The target is the rabbit prolactin-inducible protein homolog: EESIWKVIQMDLQMPTVAVANEEVTVKLGIQTELKECMVIKAYLRSNIQIDGPFNYRYTSCLCDDYPRTFYWDLVANRTATIAAVVDIIRELDICPEDRAVVPIKSNRYYVLHRLNVS

The starting antibody Fv, with VH and VL each numbered sequentially, is: VH: QVQLQQSGPRLVRPSQTLSLTCAISGDSVSSTNSIWSWIRQSPSRGLEWLGRTSFDDNWGNDYAVSVKSRITVNPDTSRNQFTLQLNSVTPEDTALYYCAREAEKAITVSGELFDYWGQGTLVTVSS VL: QSALTQPASVSGSPGQSITISCTGTSSDVDDDDDVNWYQQHPDKAPKVLLYENSKRPSGVSSRFSGSKSGNTASLTISGLQAEDQADYHCSSRARSNFAVFGGGTKLTVL

Predicted complex (target, then binder):
Amino acid sequence: EESIWKVIQMDLQMPTVAVANEEVTVKLGIQTELKECMVIKAYLRSNIQIDGPFNYRYTSCLCDDYPRTFYWDLVANRTATIAAVVDIIRELDICPEDRAVVPIKSNRYYVLHRLNVS
Amino acid sequence: QVQLQQSGPRLVRPSQTLSLTCAISGDSVSSTNSIWSWIRQSPSRGLEWLGRTSFDDNWGNDYAVSVKSRITVNPDTSRNQFTLQLNSVTPEDTALYYCAREAEKAITVSGELFDYWGQGTLVTVSS
Amino acid sequence: QSALTQPASVSGSPGQSITISCTGTSSDVDDDDDVNWYQQHPDKAPKVLLYENSKRPSGVSSRFSGSKSGNTASLTISGLQAEDQADYHCSSRARSNFAVFGGGTKLTVL
Repeated sequence: EESIWKVIQMDLQMPTVAVANEEVTVKLGIQTELKECMVIKAYLRSNIQIDGPFNYRYTSCLCDDYPRTFYWDLVANRTATIAAVVDIIRELDICPEDRAVVPIKSNRYYVLHRLNVS
Repeated sequence: QVQLQQSGPRLVRPSQTLSLTCAISGDSVSSTNSIWSWIRQSPSRGLEWLGRTSFDDNWGNDYAVSVKSRITVNPDTSRNQFTLQLNSVTPEDTALYYCAREAEKAITVSGELFDYWGQGTLVTVSS
Repeated sequence: QSALTQPASVSGSPGQSITISCTGTSSDVDDDDDVNWYQQHPDKAPKVLLYENSKRPSGVSSRFSGSKSGNTASLTISGLQAEDQADYHCSSRARSNFAVFGGGTKLTVL
């Protein structure tokens, strides 16, 4: 009757501590329990300026039978909060046969993670 | 209610340092939920973000690429204010300068929203 | 030049609707970044009009609405009134800076 499908589940893996100018790898797993496909865009944000591969944005088709994993490398020179963000978007030619939905109330999901830099 | 009150000289000679102060009421310069910015406005460049200071366990600064070599933004917790210093000014730095609060840090992921602004200070750089 | 392009001016008569565009013109501004809008009356500081492309803060009339499609955000003012005569600025995040503003649009109400 009432369904409690998880539209987006995020699993963000990254260190909590780093040394300034040390490269850190961020891994984001994304899955859905929704029996539909969605076009997603996955990207990182920060409260400090971070250049390089950190700024790459992935566009992918997410279905319940094919979880996605994305990676970024980042270098920070001071303590930061990192947000991993998933937007559900309308874009053609990403999902097979353009079979994709955009849920009505929530099209942005995120997880915050602190990176302590010394 | 948050209010930002600016002060500082309105005429600066070329090669000197432009210094402005923004006094805060209704919030704290050391609030971890707020970021404190300087923005300027001129007919030729419109609104231009210059830099900011914020506190999250430590003080941090971010500066616009165009002025990064010349700008300093400093908090003053004892007076609950923050300052702009822009070194080696030229007539191209003539502008209306605003201080502003940037609401909500990265948690919104919506980008930078300037919800409270000072009254503006027109600074003329000329001989 | 700014990575966000706005028309320099627009005009309309009371009661009409007008639309002001804000277009990302370089890779420095991502199509997926939100756009905020500010209204600025003469001799006043800007104030928030819309945020997150279309959300209105408390106290902003529902005559103001926003949308975004691809690299272009739009501000629409319906039921145009004399007090709407002002400058309108869009802003977004840029890769090289934390904020970039459009050049601004002067709205004249005839």

All structures and effects come from comparing computer predictions of the complex, and none is measured.

The first step, VL F98D in CDR-L3, leaves predicted binding essentially unchanged. The phenylalanine rests against target Ile48 and Gln49, whereas the aspartate hydrogen-bonds to Gln49. VH Asp62 takes up contact with both target residues, which may offset the missing ring and the hydrogen bonds lost nearby. The starting design remains the reference, the best design so far and the one to which each new swap is applied.

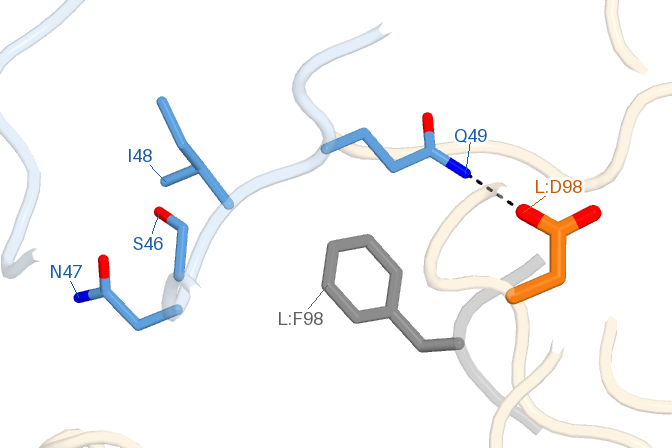
VL F98D is shown with the old side chain in gray, the new one in orange, and target Ser46, Asn47, Ile48 and Gln49 in blue. Here and below, any dashes link polar atoms that lie close in one sampled model; the text goes by what most predictions agree on, which may be fewer bonds.

VH V109L, in CDR-H3, is predicted to be tolerated. Valine lies against target Val85 and Tyr110. Leucine keeps the tyrosine contact, gives up Val85 and forms a hydrogen bond from its backbone to target Arg108. Either aliphatic side chain appears to suit this hydrophobic patch, and the reference keeps valine.

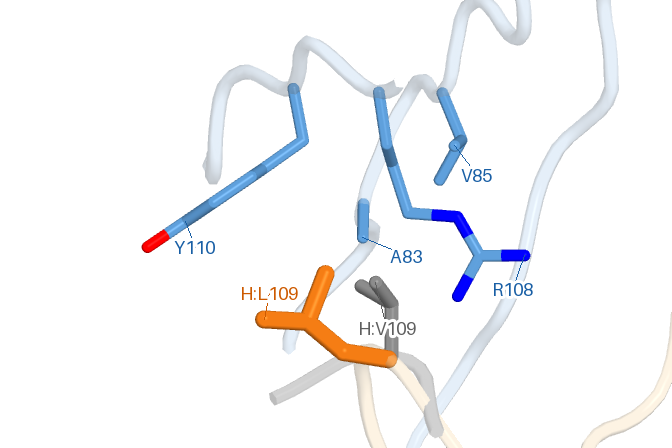
VH V109L is shown beside target Ala83, Val85, Arg108 and Tyr110.

With VL R93Q in CDR-L3, predicted binding stays about level. The arginine hydrogen-bonds to the backbone of target Ser46 but holds its positive charge close to target Arg45. Glutamine removes that pairing of like charges and bonds to Arg45 instead. The relief may be balanced by the loss of the Ser46 bond, and the swap is not carried forward.

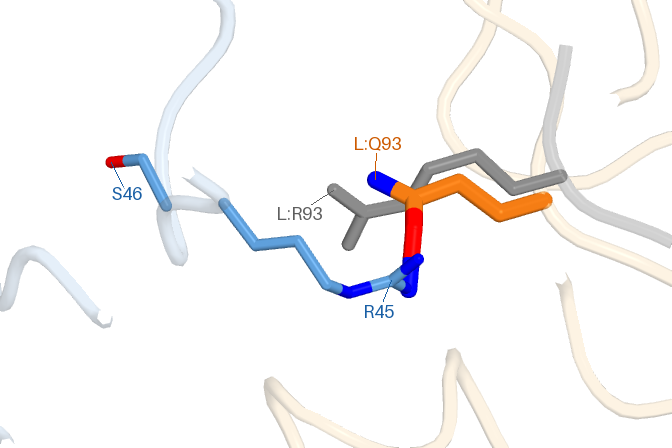
VL R93Q appears with target Arg45 and Ser46.

The next step, VL R95K in the same loop, is neutral by the model and is set aside. The hydrogen bond to target Gln49 comes from this residue's backbone and survives the swap. Lysine avoids the arginine's close approach to the like charge of target Arg57, but elsewhere VH Asp57 loses its salt bridge to target Arg114.

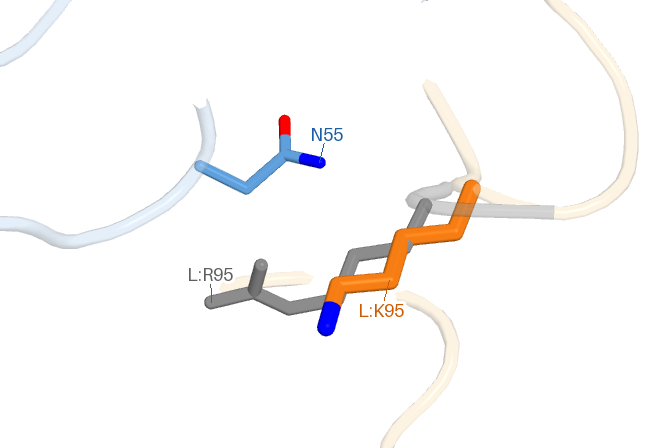
VL R95K is drawn alongside target Asn55.

VL D33A, in CDR-L1, brings neither a predicted gain nor a loss. The aspartate forms salt bridges with target Arg45 and Arg57, while alanine only grazes Arg45. New contacts between VH Ile107 and the target stretch from Arg45 to Asn47 may compensate for the missing charge. The reference retains aspartate.

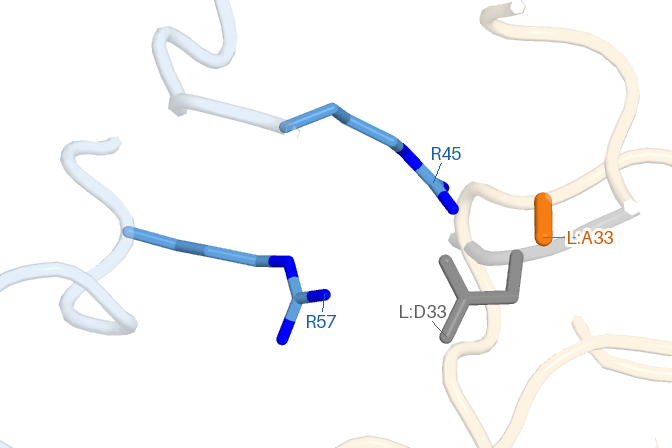
VL D33A is shown with target Arg45 and Arg57.

The charge reversal VL R93E is predicted to be tolerated, with no advantage over the reference. Glutamate replaces the arginine's likely repulsion from target Arg45 with a salt bridge, but VL Asp30 loses its own bridge to target Arg57. Positive, neutral and negative residues thus fare alike at VL position 93, and arginine stays.

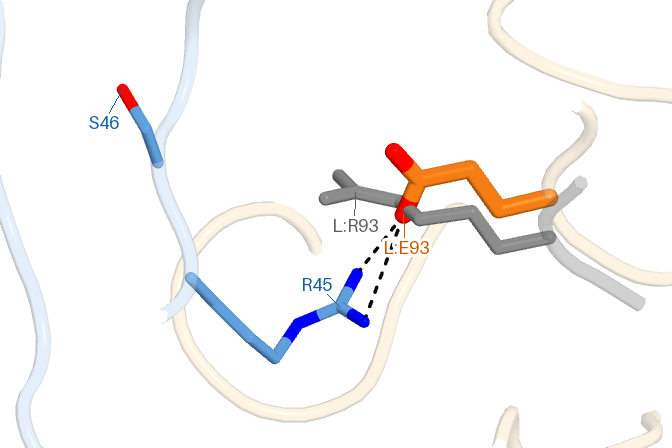
VL R93E is seen next to target Arg45 and Ser46.

VH A103S, in CDR-H3, improves predicted binding and gives the new reference. Neither alanine nor serine makes a persistent contact with the target, so the contacts do not explain the result. The added hydroxyl might influence the shape of the loop, though this is conjecture.

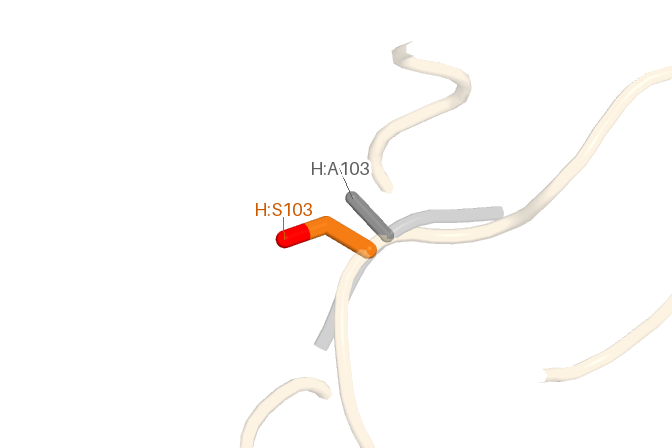
VH A103S is shown alone, with no target residue near enough to draw.

On this background, VL S96N in CDR-L3 reduces predicted binding and is dropped. Serine scarcely reaches target Gln49, while asparagine bonds to it through its own backbone. However, VH Thr108 and VL Asp32 lose their packing against target Thr81 and Arg57, respectively, and VL Asp32 comes near the like charge of target Asp87. These shifts may outweigh the new contacts.

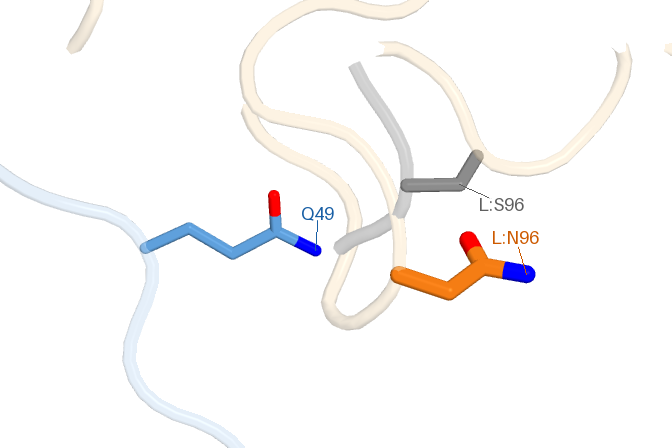
VL S96N appears beside target Gln49.

VH T108Q, in CDR-H3, is probably damaging by the model, and the reference stands. Threonine fits against target Thr81 and Ala83, whereas glutamine lies on Tyr110 and Leu112 instead. A long polar side chain may be a poor substitute on this largely nonpolar strand surface, even though neighboring loop residues pick up contacts.

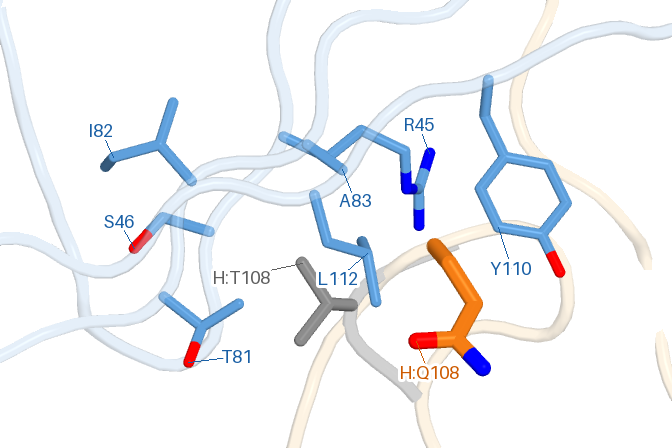
VH T108Q is drawn among target residues including Thr81, Ala83, Tyr110 and Leu112.

VL F98T gives a predicted loss and is not kept. Threonine still touches target Gln49 but lacks the phenylalanine's contact with Ile48. Removal of the ring cannot be the whole explanation, since aspartate is tolerated here in the starting design. One possibility is that threonine gives up packing without supplying the aspartate's hydrogen bond to Gln49.

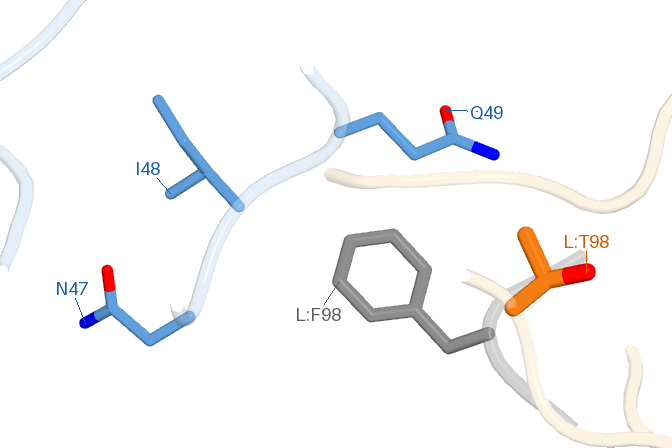
VL F98T is shown with target Asn47, Ile48 and Gln49.

VH G111P, in CDR-H3, makes the Fv less likely to bind, by the model. Glycine and proline both only brush target Arg45, and no lost contact accounts for the decline. Proline restricts the backbone far more than glycine does, so it may disfavor the loop shape that the interface needs. Glycine is retained.

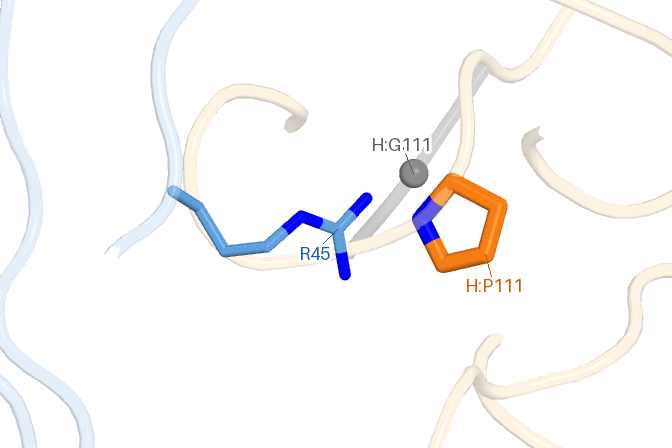
VH G111P is seen near target Arg45.

After the swap VL R95Y, predicted binding is reduced. In the current reference the arginine leans on target Asn55. Tyrosine keeps that contact, reaches target Asp51 and hydrogen-bonds to the backbone of Gly52, while VH Thr108 parts from target Thr81. Accommodating the ring may disturb the fit elsewhere despite the richer local contacts, and the swap is discarded.

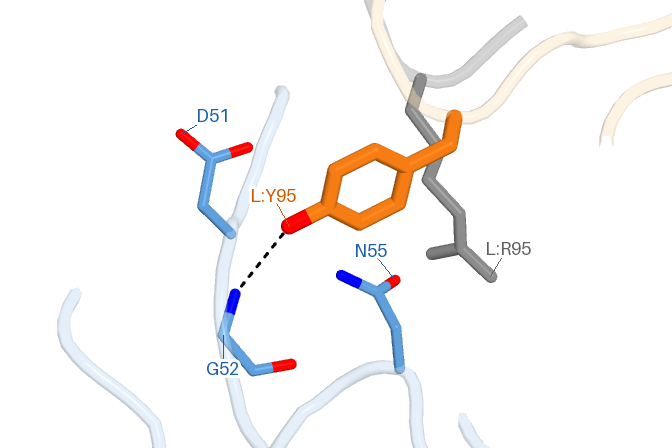
VL R95Y appears with target Asp51, Gly52 and Asn55.

VH T108F leaves predicted binding much as it is, so the reference keeps threonine. Phenylalanine preserves the contacts with target Thr81 and Ala83, spreads onto Ser46, Asn47 and Leu112, and bonds through its backbone to Arg45. Set beside the glutamine result, this suggests that covering Thr81 and Ala83 matters more than enlarging the footprint.

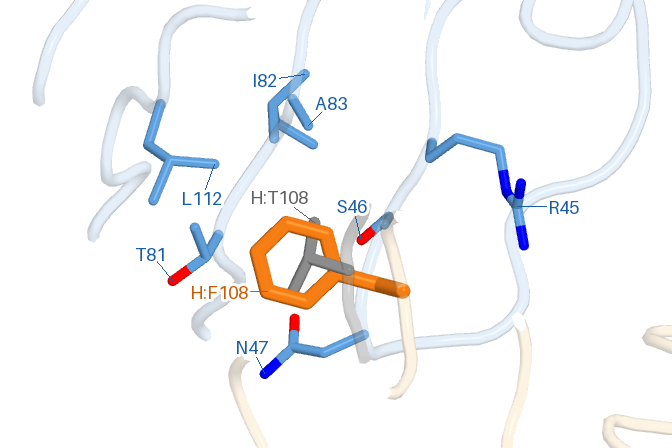
VH T108F is drawn with target Arg45 to Asn47, Thr81 to Ala83, and Leu112.

In CDR-L1, VL D32E is predicted to be tolerated but is not adopted. Aspartate already lies against target Lys41 and Arg57 and forms a salt bridge with the lysine. The longer glutamate bridges to the arginine as well, without evident benefit. Either acid seems adequate for this basic patch.

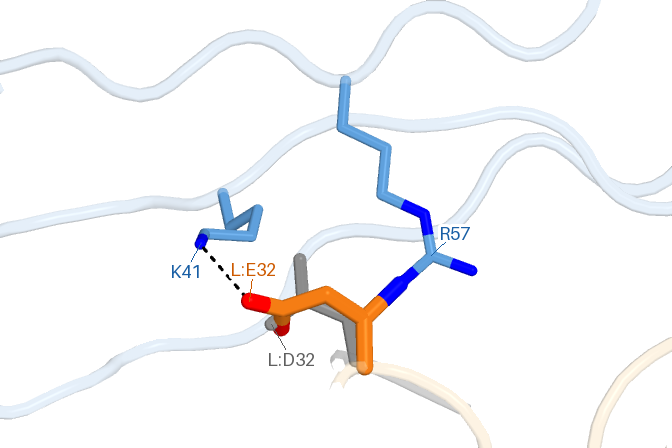
VL D32E is shown beside target Lys41 and Arg57.

VH G60Q, in CDR-H2, is predicted to be advantageous and joins VH A103S in the reference. Glycine makes only glancing contact with target Arg78, whereas glutamine lies against it and forms a hydrogen bond. The backbones of VL Ala94 and Asn97 also gain bonds to target Gln49. Together these appear to outweigh the loss of the VH Asn61 backbone bond to target Arg78 and the VL Asp30 salt bridge to target Arg57.

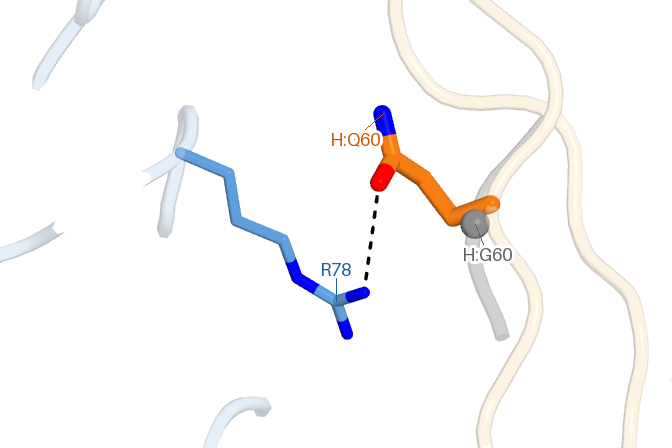
VH G60Q appears next to target Arg78.

With VL F98Y, predicted binding is effectively unchanged. Tyrosine covers target Ile48 and Gln49 as phenylalanine does and adds a hydrogen bond to the Gln49 backbone. The shared ring seems sufficient, with the hydroxyl offering no net advantage, and phenylalanine stays in the reference.

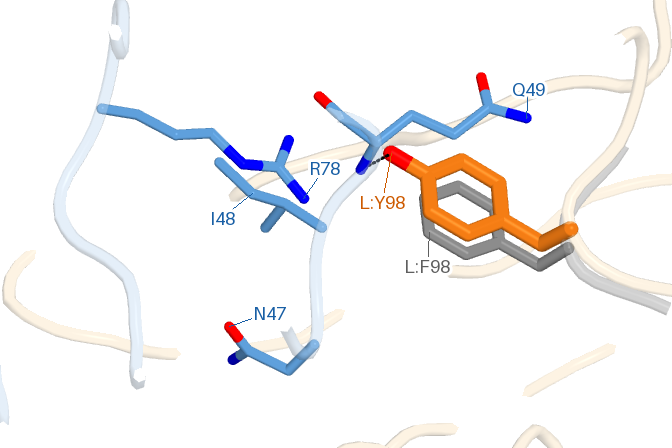
VL F98Y is drawn with target Asn47, Ile48, Gln49 and Arg78.

VH Q60N yields a slight predicted gain and is carried forward. The shorter asparagine still rests against target Arg78 but lacks the glutamine's hydrogen bond. That bond therefore looks dispensable, and close packing is the more plausible advantage of both amides over glycine. The contacts do not show why asparagine edges ahead.

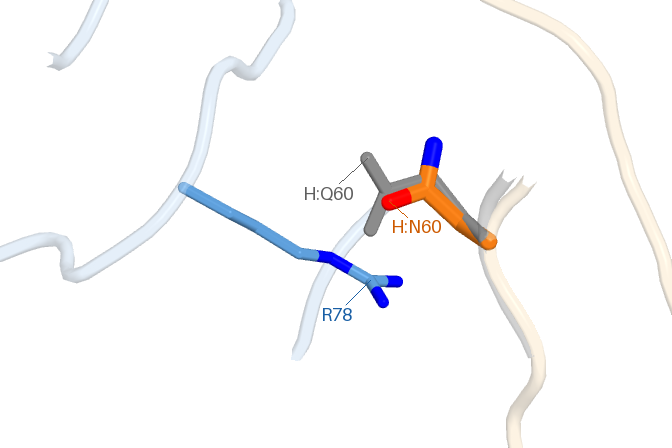
VH Q60N is shown beside target Arg78.

The best design overall carries VH A103S and VH G60N, with VL unaltered: VH: QVQLQQSGPRLVRPSQTLSLTCAISGDSVSSTNSIWSWIRQSPSRGLEWLGRTSFDDNWNNDYAVSVKSRITVNPDTSRNQFTLQLNSVTPEDTALYYCARESEKAITVSGELFDYWGQGTLVTVSS VL: QSALTQPASVSGSPGQSITISCTGTSSDVDDDDDVNWYQQHPDKAPKVLLYENSKRPSGVSSRFSGSKSGNTASLTISGLQAEDQADYHCSSRARSNFAVFGGGTKLTVL

Its predicted binding is greatly improved over that of the starting design, although the modelled interface is only moderately certain.

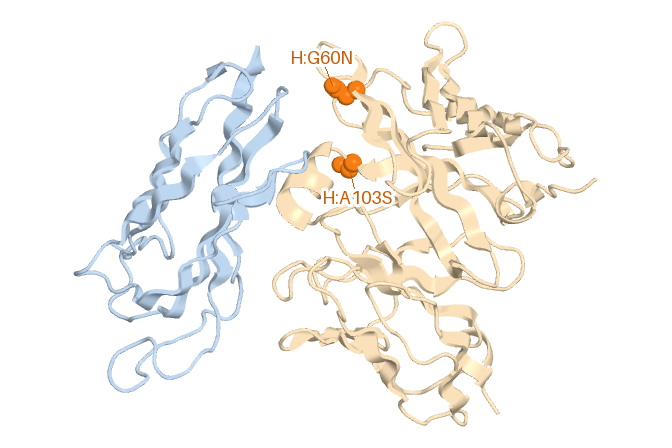
The whole final complex is shown with the target in pale blue, the Fv in pale orange, and the side chains that differ from the start as orange spheres.

Against this target, the predictions favor a binder that meets basic residues with acidic side chains. VH Asp56 and Asp57 pair with target Arg114, and VH Asp62 with target Arg78. VL Asp32 and Asp33 engage target Lys41 and Arg57, while VL Asp34 and Glu52 meet target Arg108. Not every pairing is essential, as alanine is tolerated at VL 33, and new salt bridges from VL 32 or 93 bring no predicted gain.

The favored packing comes from an amide at VH 60 against target Arg78, with asparagine slightly preferred, and from valine or leucine at VH 109 against target Tyr110. VH 108 is best served by a residue that covers target Thr81 and Ala83, as threonine and phenylalanine do. Target Gln49 is held by the CDR-L3 backbone and by VL 98, where an aromatic ring or a hydrogen-bonding aspartate is acceptable. Serine at VH 103 and glycine at VH 111 are favored despite little or no direct contact.

The predictions argue against proline at VH 111, tyrosine at VL 95, asparagine at VL 96, threonine at VL 98 and probably glutamine at VH 108. Several of these make new local contacts while others elsewhere are lost, so a swap is best judged by its effect on the whole modelled interface.